The binder covers a patch of strands and a short loop on the glycine cleavage system H protein of Xanthomonas campestris pv. campestris, where valines and a tyrosine lie among glutamates. All structures and outcomes here are computed, not measured.

Target sequence: MSEIPGDLKFLKSHEWARVEGNGRVTVGISDHAQGLLGDLVYVELPAVGDTVQAGNGAAVVESVKAASDVYSPVTGTVVEVNASLSDKPETINEDAYGEGWIFVVEIDDKEQLNELLAPDDYAELLEDDAH

Starting binder, 66 residues: SEAEELMRAIREALEIFARLYERIIRKYRRNGGEESEEDVFRKLLSILSRMLEYIEREIREYLESQ

Predicted starting complex, target first:
Amino acid sequence: MSEIPGDLKFLKSHEWARVEGNGRVTVGISDHAQGLLGDLVYVELPAVGDTVQAGNGAAVVESVKAASDVYSPVTGTVVEVNASLSDKPETINEDAYGEGWIFVVEIDDKEQLNELLAPDDYAELLEDDAH
Amino acid sequence: SEAEELMRAIREALEIFARLYERIIRKYRRNGGEESEEDVFRKLLSILSRMLEYIEREIREYLESQ
């Protein structure tokens, strides 16, 4: 069972959010999600300046056997993307919670973070799904 | 059957490559040289190599299980 970082928030669809403290939220997919997908070969990144909506698709990750939308955990404006994923998408497989970050959203309303799962709740969700 | 499942997995992987190829080529043409042709072909080669590695592994595992 992979370790769930204590400083992140999660969606039930397996995206993570790291609150950076400057109105920015970094987004990626969990180690569980990359394991289900397998070896990633392509990432469709959003554009800097795009508006994203909480719960809606913002990026796409594709493996040799599956494709998945990456849903934004928050509503806001994309201010940064991990451009290296265009050349090395396997970084997500190798370091899902670190170098495998996908995009950064600038938010105005921090109350939306209250809708996200805490690490313990996400861990419980993973255990329930195993049954 | 295991053979039919393998055939489906191979077909699905090939369909994924075809879709990615079209998307990558369309983006290259739209962007008017932002990426070099060499960069586009290196990306396609990387994707193709990983897909072939997956397909080879799946076939080998099937044959070894017989």

The binder's first helix lies against target Y42, E44, E62 and K65. Its second meets target V41 and E90, along with the loop residues V64 and K65.

## Mutant 1

The binder takes L20→I and M51→Q. L20 rests against target Y42 and E62, while M51 grazes V64. The mutant ranks better and becomes the current lead. I20 keeps the same partners, and Q51 packs against V64 and hydrogen-bonds to its backbone. Either that bond or isoleucine's shape could be responsible.

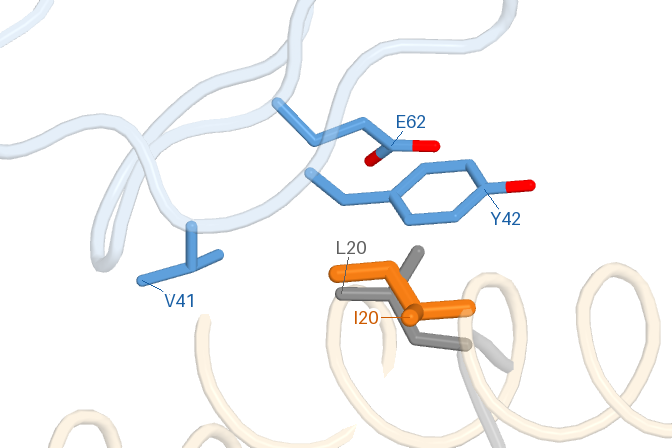
L20→I beside target V41, Y42 and E62, with the old side chain gray, the new orange and target residues blue. Here and below, any dashes link polar atoms that lie close in one sampled model; the text counts only contacts that most of the models share.

## Mutant 2

R50→V and Q51→M replace an arginine that contacts target V41, E90 and the L40 backbone, and the glutamine bonded to V64. The ranking hardly moves, so the lead stays. Both new residues touch V41, and M51 also meets V64. Nonpolar packing, with new links from binder K27 to target Y42 and E44, may offset the lost polar bonds.

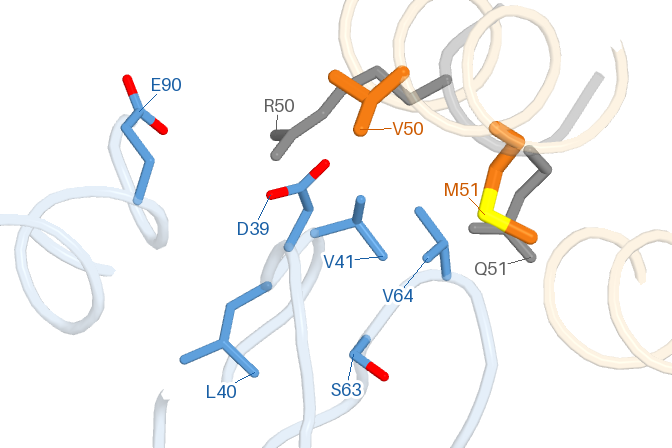
R50→V and Q51→M beside target L40, V41, V64 and E90.

## Mutant 3

I20→L restores leucine against target Y42 and E62, and K27→Q replaces a lysine that brushes S86. The pair ranks worse and is dropped. L20 keeps both partners and Q27 only skims Y42, so the contacts leave the decline unexplained.

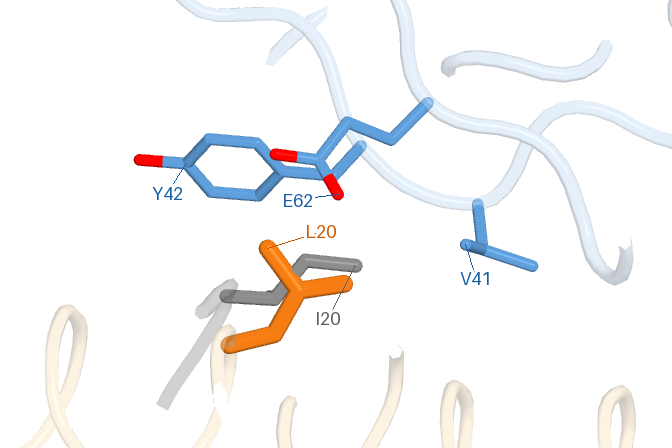
I20→L beside target V41, Y42 and E62.

## Mutant 4

A13→L enlarges a first-helix residue that just reaches target V64. It is predicted to be very harmful and is discarded. No reliable pose emerges, perhaps because leucine fits poorly beside the loop.

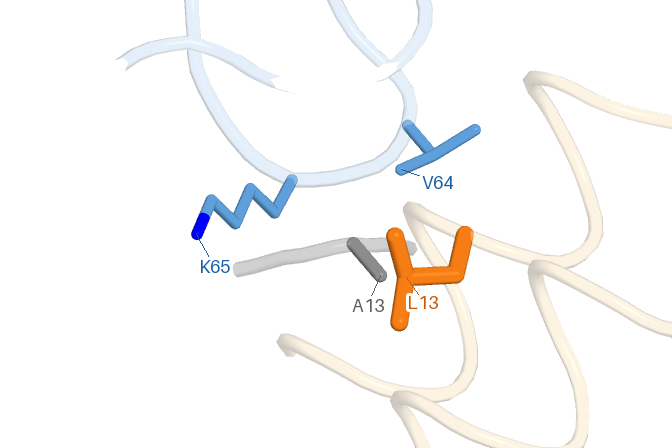
A13→L beside target V64 and K65.

## Mutant 5

I16→R puts a charge where the first helix leans on target K65 and A66. It ranks worse, and the lead is kept. R16 hydrogen-bonds to the V64 and K65 backbone, but binder R19 loses its salt bridge to E62 and R23 its packing against Y42. Those losses may outweigh the new bonds.

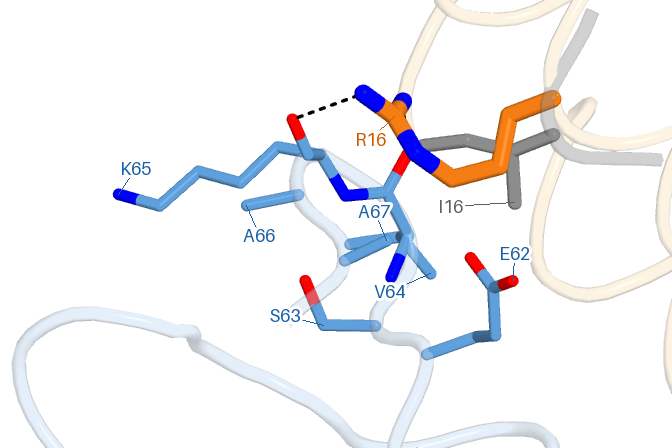
I16→R beside target E62, V64, K65 and A66.

## Mutant 6

F17→Y alters a residue with no lasting target contact, and R50→K replaces the arginine at target L40, V41 and E90. Predicted to be helpful together, both enter the lead. Y17 stays off the interface, while K50 keeps V41 and the E90 salt bridge but loses the L40 bond. No new contact explains the gain.

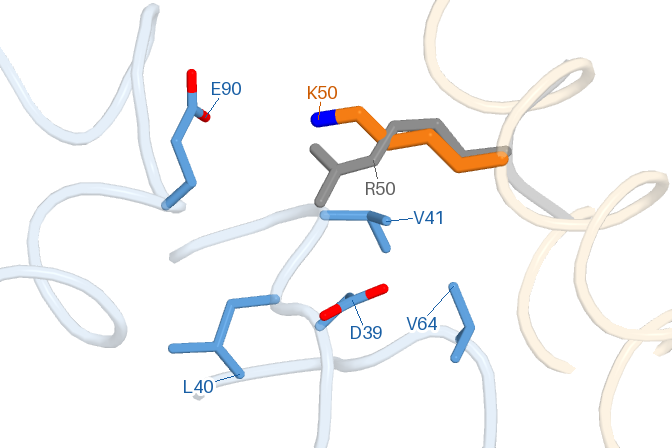
R50→K beside target L40, V41 and E90.

## Mutant 7

A13→N adds an amide where alanine grazes target V64, and I20→V shortens the side chain on Y42 and E62. This mutant ranks far worse and is set aside. Its placement is uncertain; thinner packing at position 20 is one possible cause, but the substitutions are not separated here.

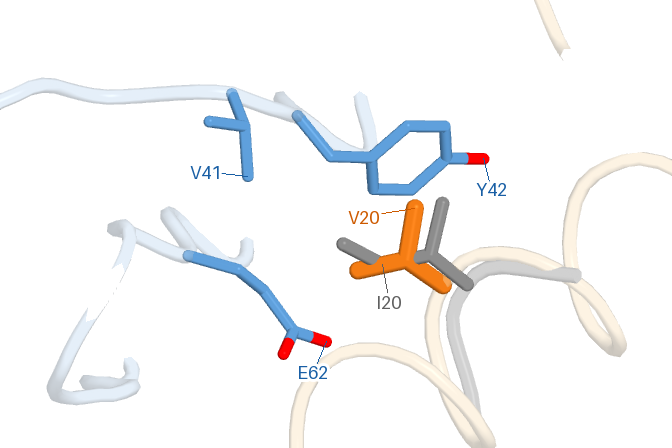
I20→V beside target V41, Y42 and E62.

## Mutant 8

E12→N changes a first-helix residue that brushes target K65, and Q51→M replaces the glutamine bonded to V64. The result ranks better and takes over as lead. N12 hydrogen-bonds to the K65 backbone, while M51 spans V41 and V64. The gain may come from a polar anchor on the loop, better cover of the valines, or both.

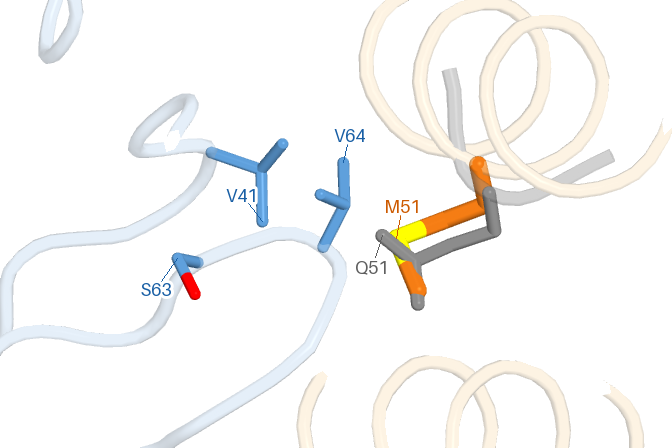
Q51→M beside target V41, S63 and V64.

## Mutant 9

R19→W replaces a salt-bridge partner of target E62, and I20→E the residue lying on Y42 and E62. The pair is predicted to be very harmful and is not kept. The binder cannot be placed with confidence. Removing a positive charge and adding a negative one near E62 plausibly causes repulsion.

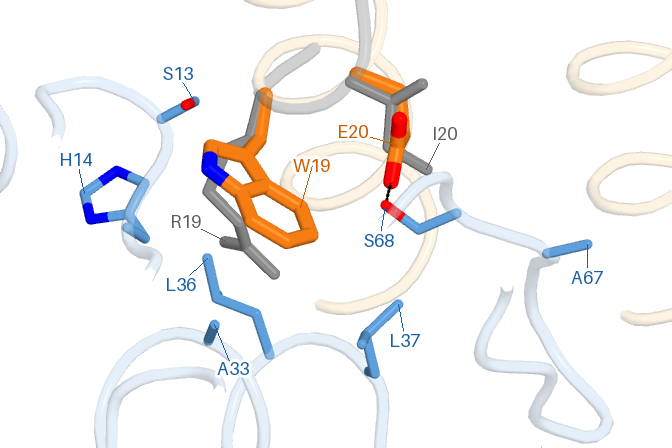
R19→W and I20→E, with the old binder overlaid on the new pose, beside target H14, L36, L37 and A67.

## Mutant 10

In the second helix, L45→F changes a residue without steady target contact, and M51→N the one spanning target V41 and V64. Ranking far worse, the mutant is dropped. N51 reaches only V64, and F45 stays off the target. Lost cover of V41 may matter, though phenylalanine could also disturb the binder's fold.

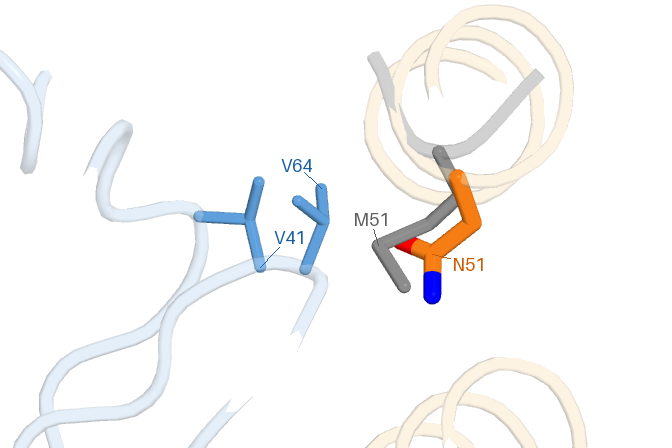
M51→N beside target V41 and V64.

## Mutant 11

A13→V enlarges the alanine near target V64, and K50→R replaces the lysine on V41 and E90. Together they rank far worse, leaving the lead unchanged. V13 still only grazes V64. R50 regains the L40 backbone bond, but binder M51 leaves V41, a possible cost alongside branching at position 13.

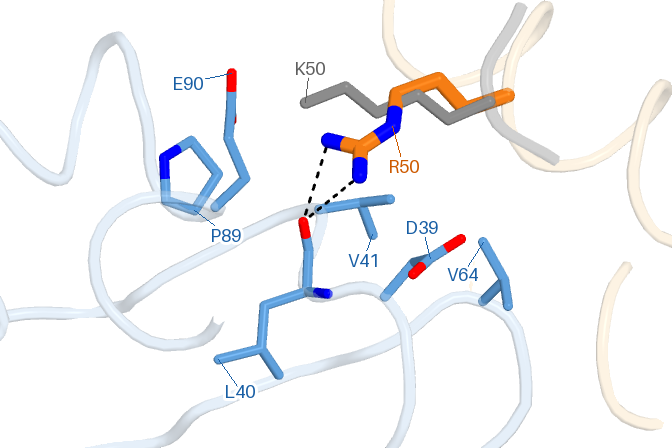
K50→R beside target L40, V41, V64 and E90.

## Mutant 12

K50→Y alone replaces the lysine that meets target V41 and E90. It is predicted to be very harmful, so lysine stays. The ring lies against D39 and V41, the E90 salt bridge disappears, and binder M51 loses V41. Binder E35 also nears the like-charged target D87, although binder K43 pairs with that aspartate. The ring may shift how the second helix sits.

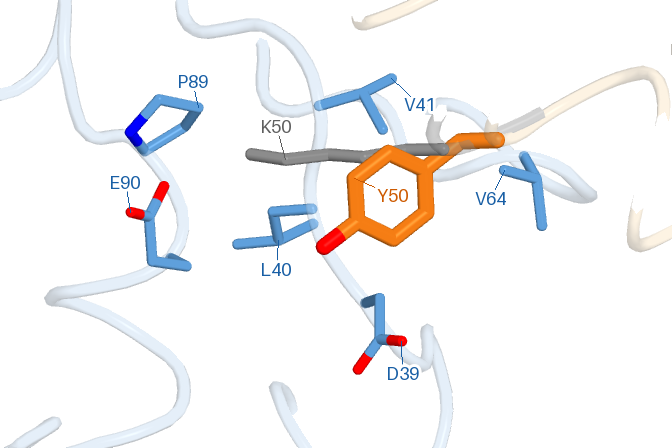
K50→Y beside target D39, V41 and E90.

## Mutant 13

K50→R, at target V41 and E90, now comes with E56→A, at a position without persistent target contact. The pair ranks worse and is discarded. R50 adds the L40 bond and A56 stays clear, while binder M51 loses V41 and R23 loses Y42. An extra hydrogen bond seems not to repay lost packing.

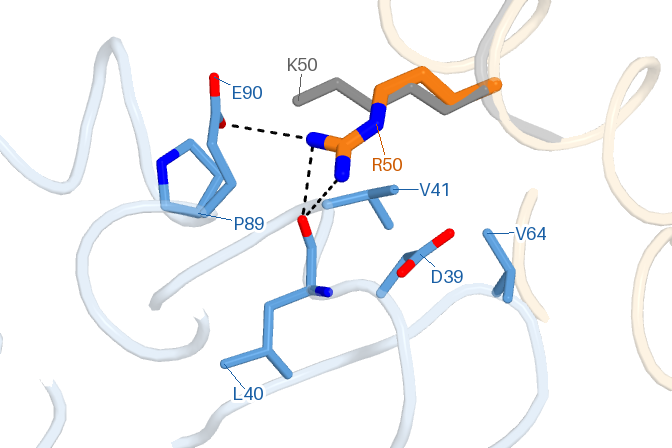
K50→R beside target L40, V41 and E90.

## Mutant 14

A13→N is tried alone, on the alanine that skims target V64. It ranks slightly better and joins the lead. N13 hydrogen-bonds to the V64 backbone, the likely source of the small gain. This points toward I20→V as the trouble in mutant 7, though the lead has since changed at positions 12 and 51.

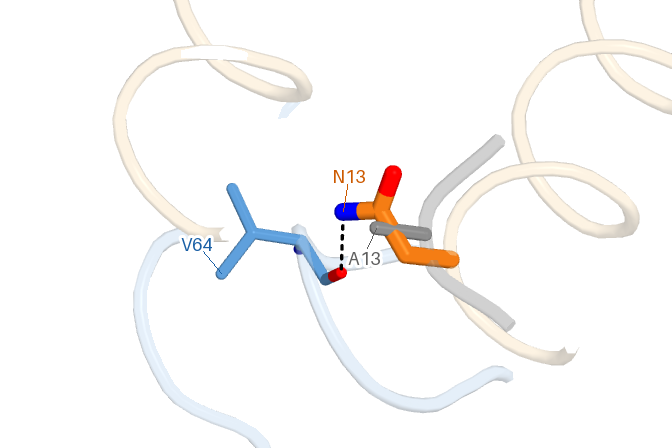
A13→N beside target V64.

## Mutant 15

R11→L and Y62→F change binder residues that make no steady target contact. The pair is predicted to be harmless but no improvement, and is not adopted. Neither new residue engages the target. Binder I16 gains packing against target E62 while K50 loses its E90 salt bridge, shifts that may be minor or may cancel.

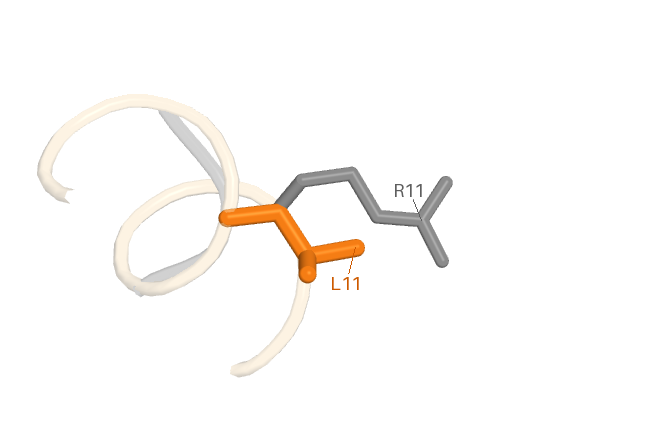
R11→L, with no target residue near enough to draw.

## Mutant 16

N13→L exchanges the amide bonded to the target V64 backbone for a hydrocarbon. It ranks far worse, and asparagine remains. L13 scarcely reaches V64. Since alanine also lacks the bond at little cost, the likelier problem is branched nonpolar bulk beside the loop.

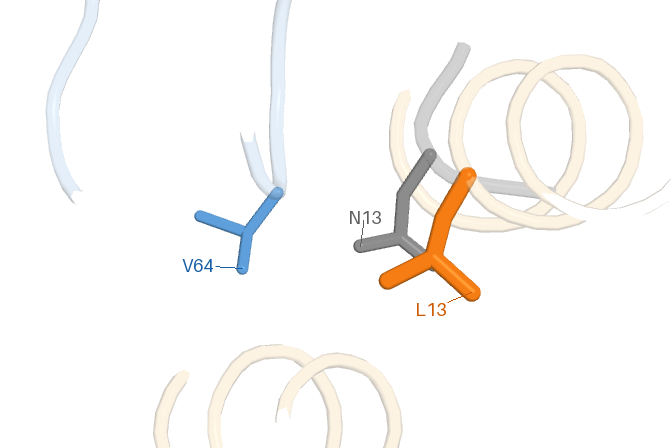
N13→L beside target V64.

## Mutant 17

K50→W puts tryptophan in place of the lysine on target V41 and E90. Predicted to be harmful, it is left out. Like tyrosine, it rests on D39 and V41 without a salt bridge, and binder M51 loses V41, again suggesting disturbed packing. The contacts do not clearly explain why the larger ring costs less.

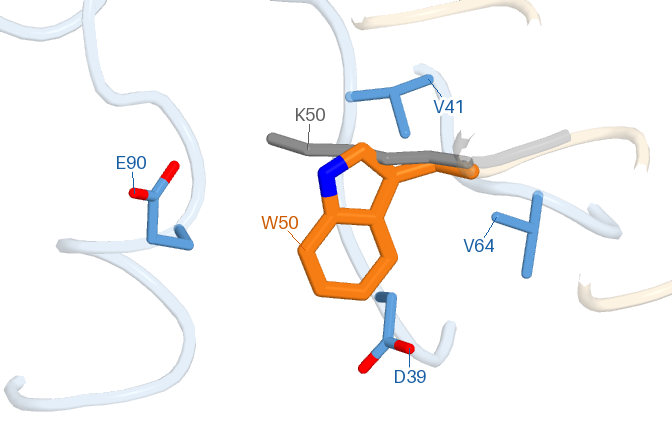
K50→W beside target D39, V41 and E90.

## Mutant 18

R23→L replaces an arginine on target Y42 and E62, and K50→V the lysine on V41 and E90. The mutant ranks about level with the current lead, which stands. L23 lies against Y42 and E44, and V50 against V41. New salt bridges, from binder R19 to target E44 and binder K43 to target D87, may make up for those removed.

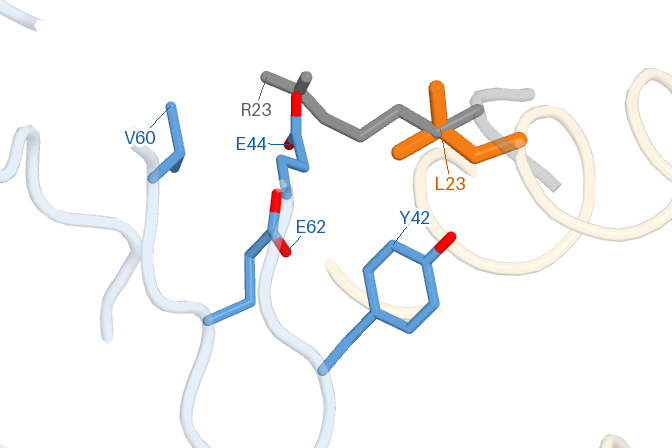
R23→L beside target Y42, E44, V60 and E62.

## The design and its target

The best design is mutant 14, which ranks far better than the start. It carries E12→N, A13→N, F17→Y, L20→I and R50→K, with methionine restored at position 51.

Final sequence: SEAEELMRAIRNNLEIYARIYERIIRKYRRNGGEESEEDVFRKLLSILSKMLEYIEREIREYLESQ

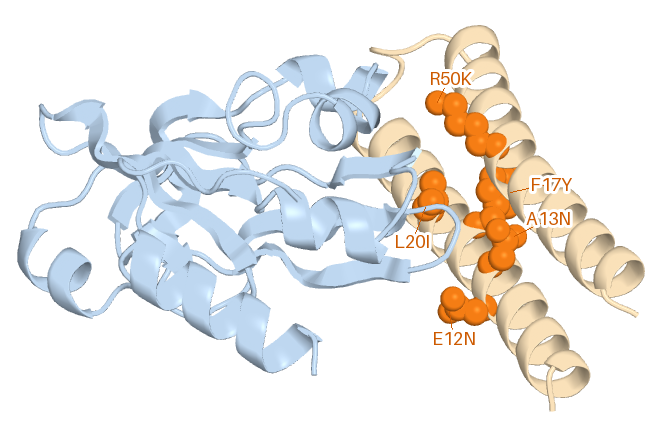
The final complex, with the target pale blue, the binder pale orange and side chains that differ from the start as orange spheres.

The predictions favor nonpolar cover of the target's strands and loop: binder I20 and I24 on Y42, I47 and M51 on V41, M51 and Y54 on V64, and I16 on K65 and A66. They also favor small amides at binder positions 12 and 13 that bond to the loop backbone, although only the slight benefit of N13 is isolated.

Positive side chains complete the modelled interface, with binder R19 and R23 facing target E62 and K50 facing E90. The salt bridges from positions 23 and 50 appear replaceable when others form. The predictions argue against leucine at binder position 13, arginine at 16 and aromatic rings at 50. On the weaker evidence of paired substitutions, they also disfavor a shortened or acidic residue at 20, and changes that leave position 51 out of contact with target V41 once methionine has settled there.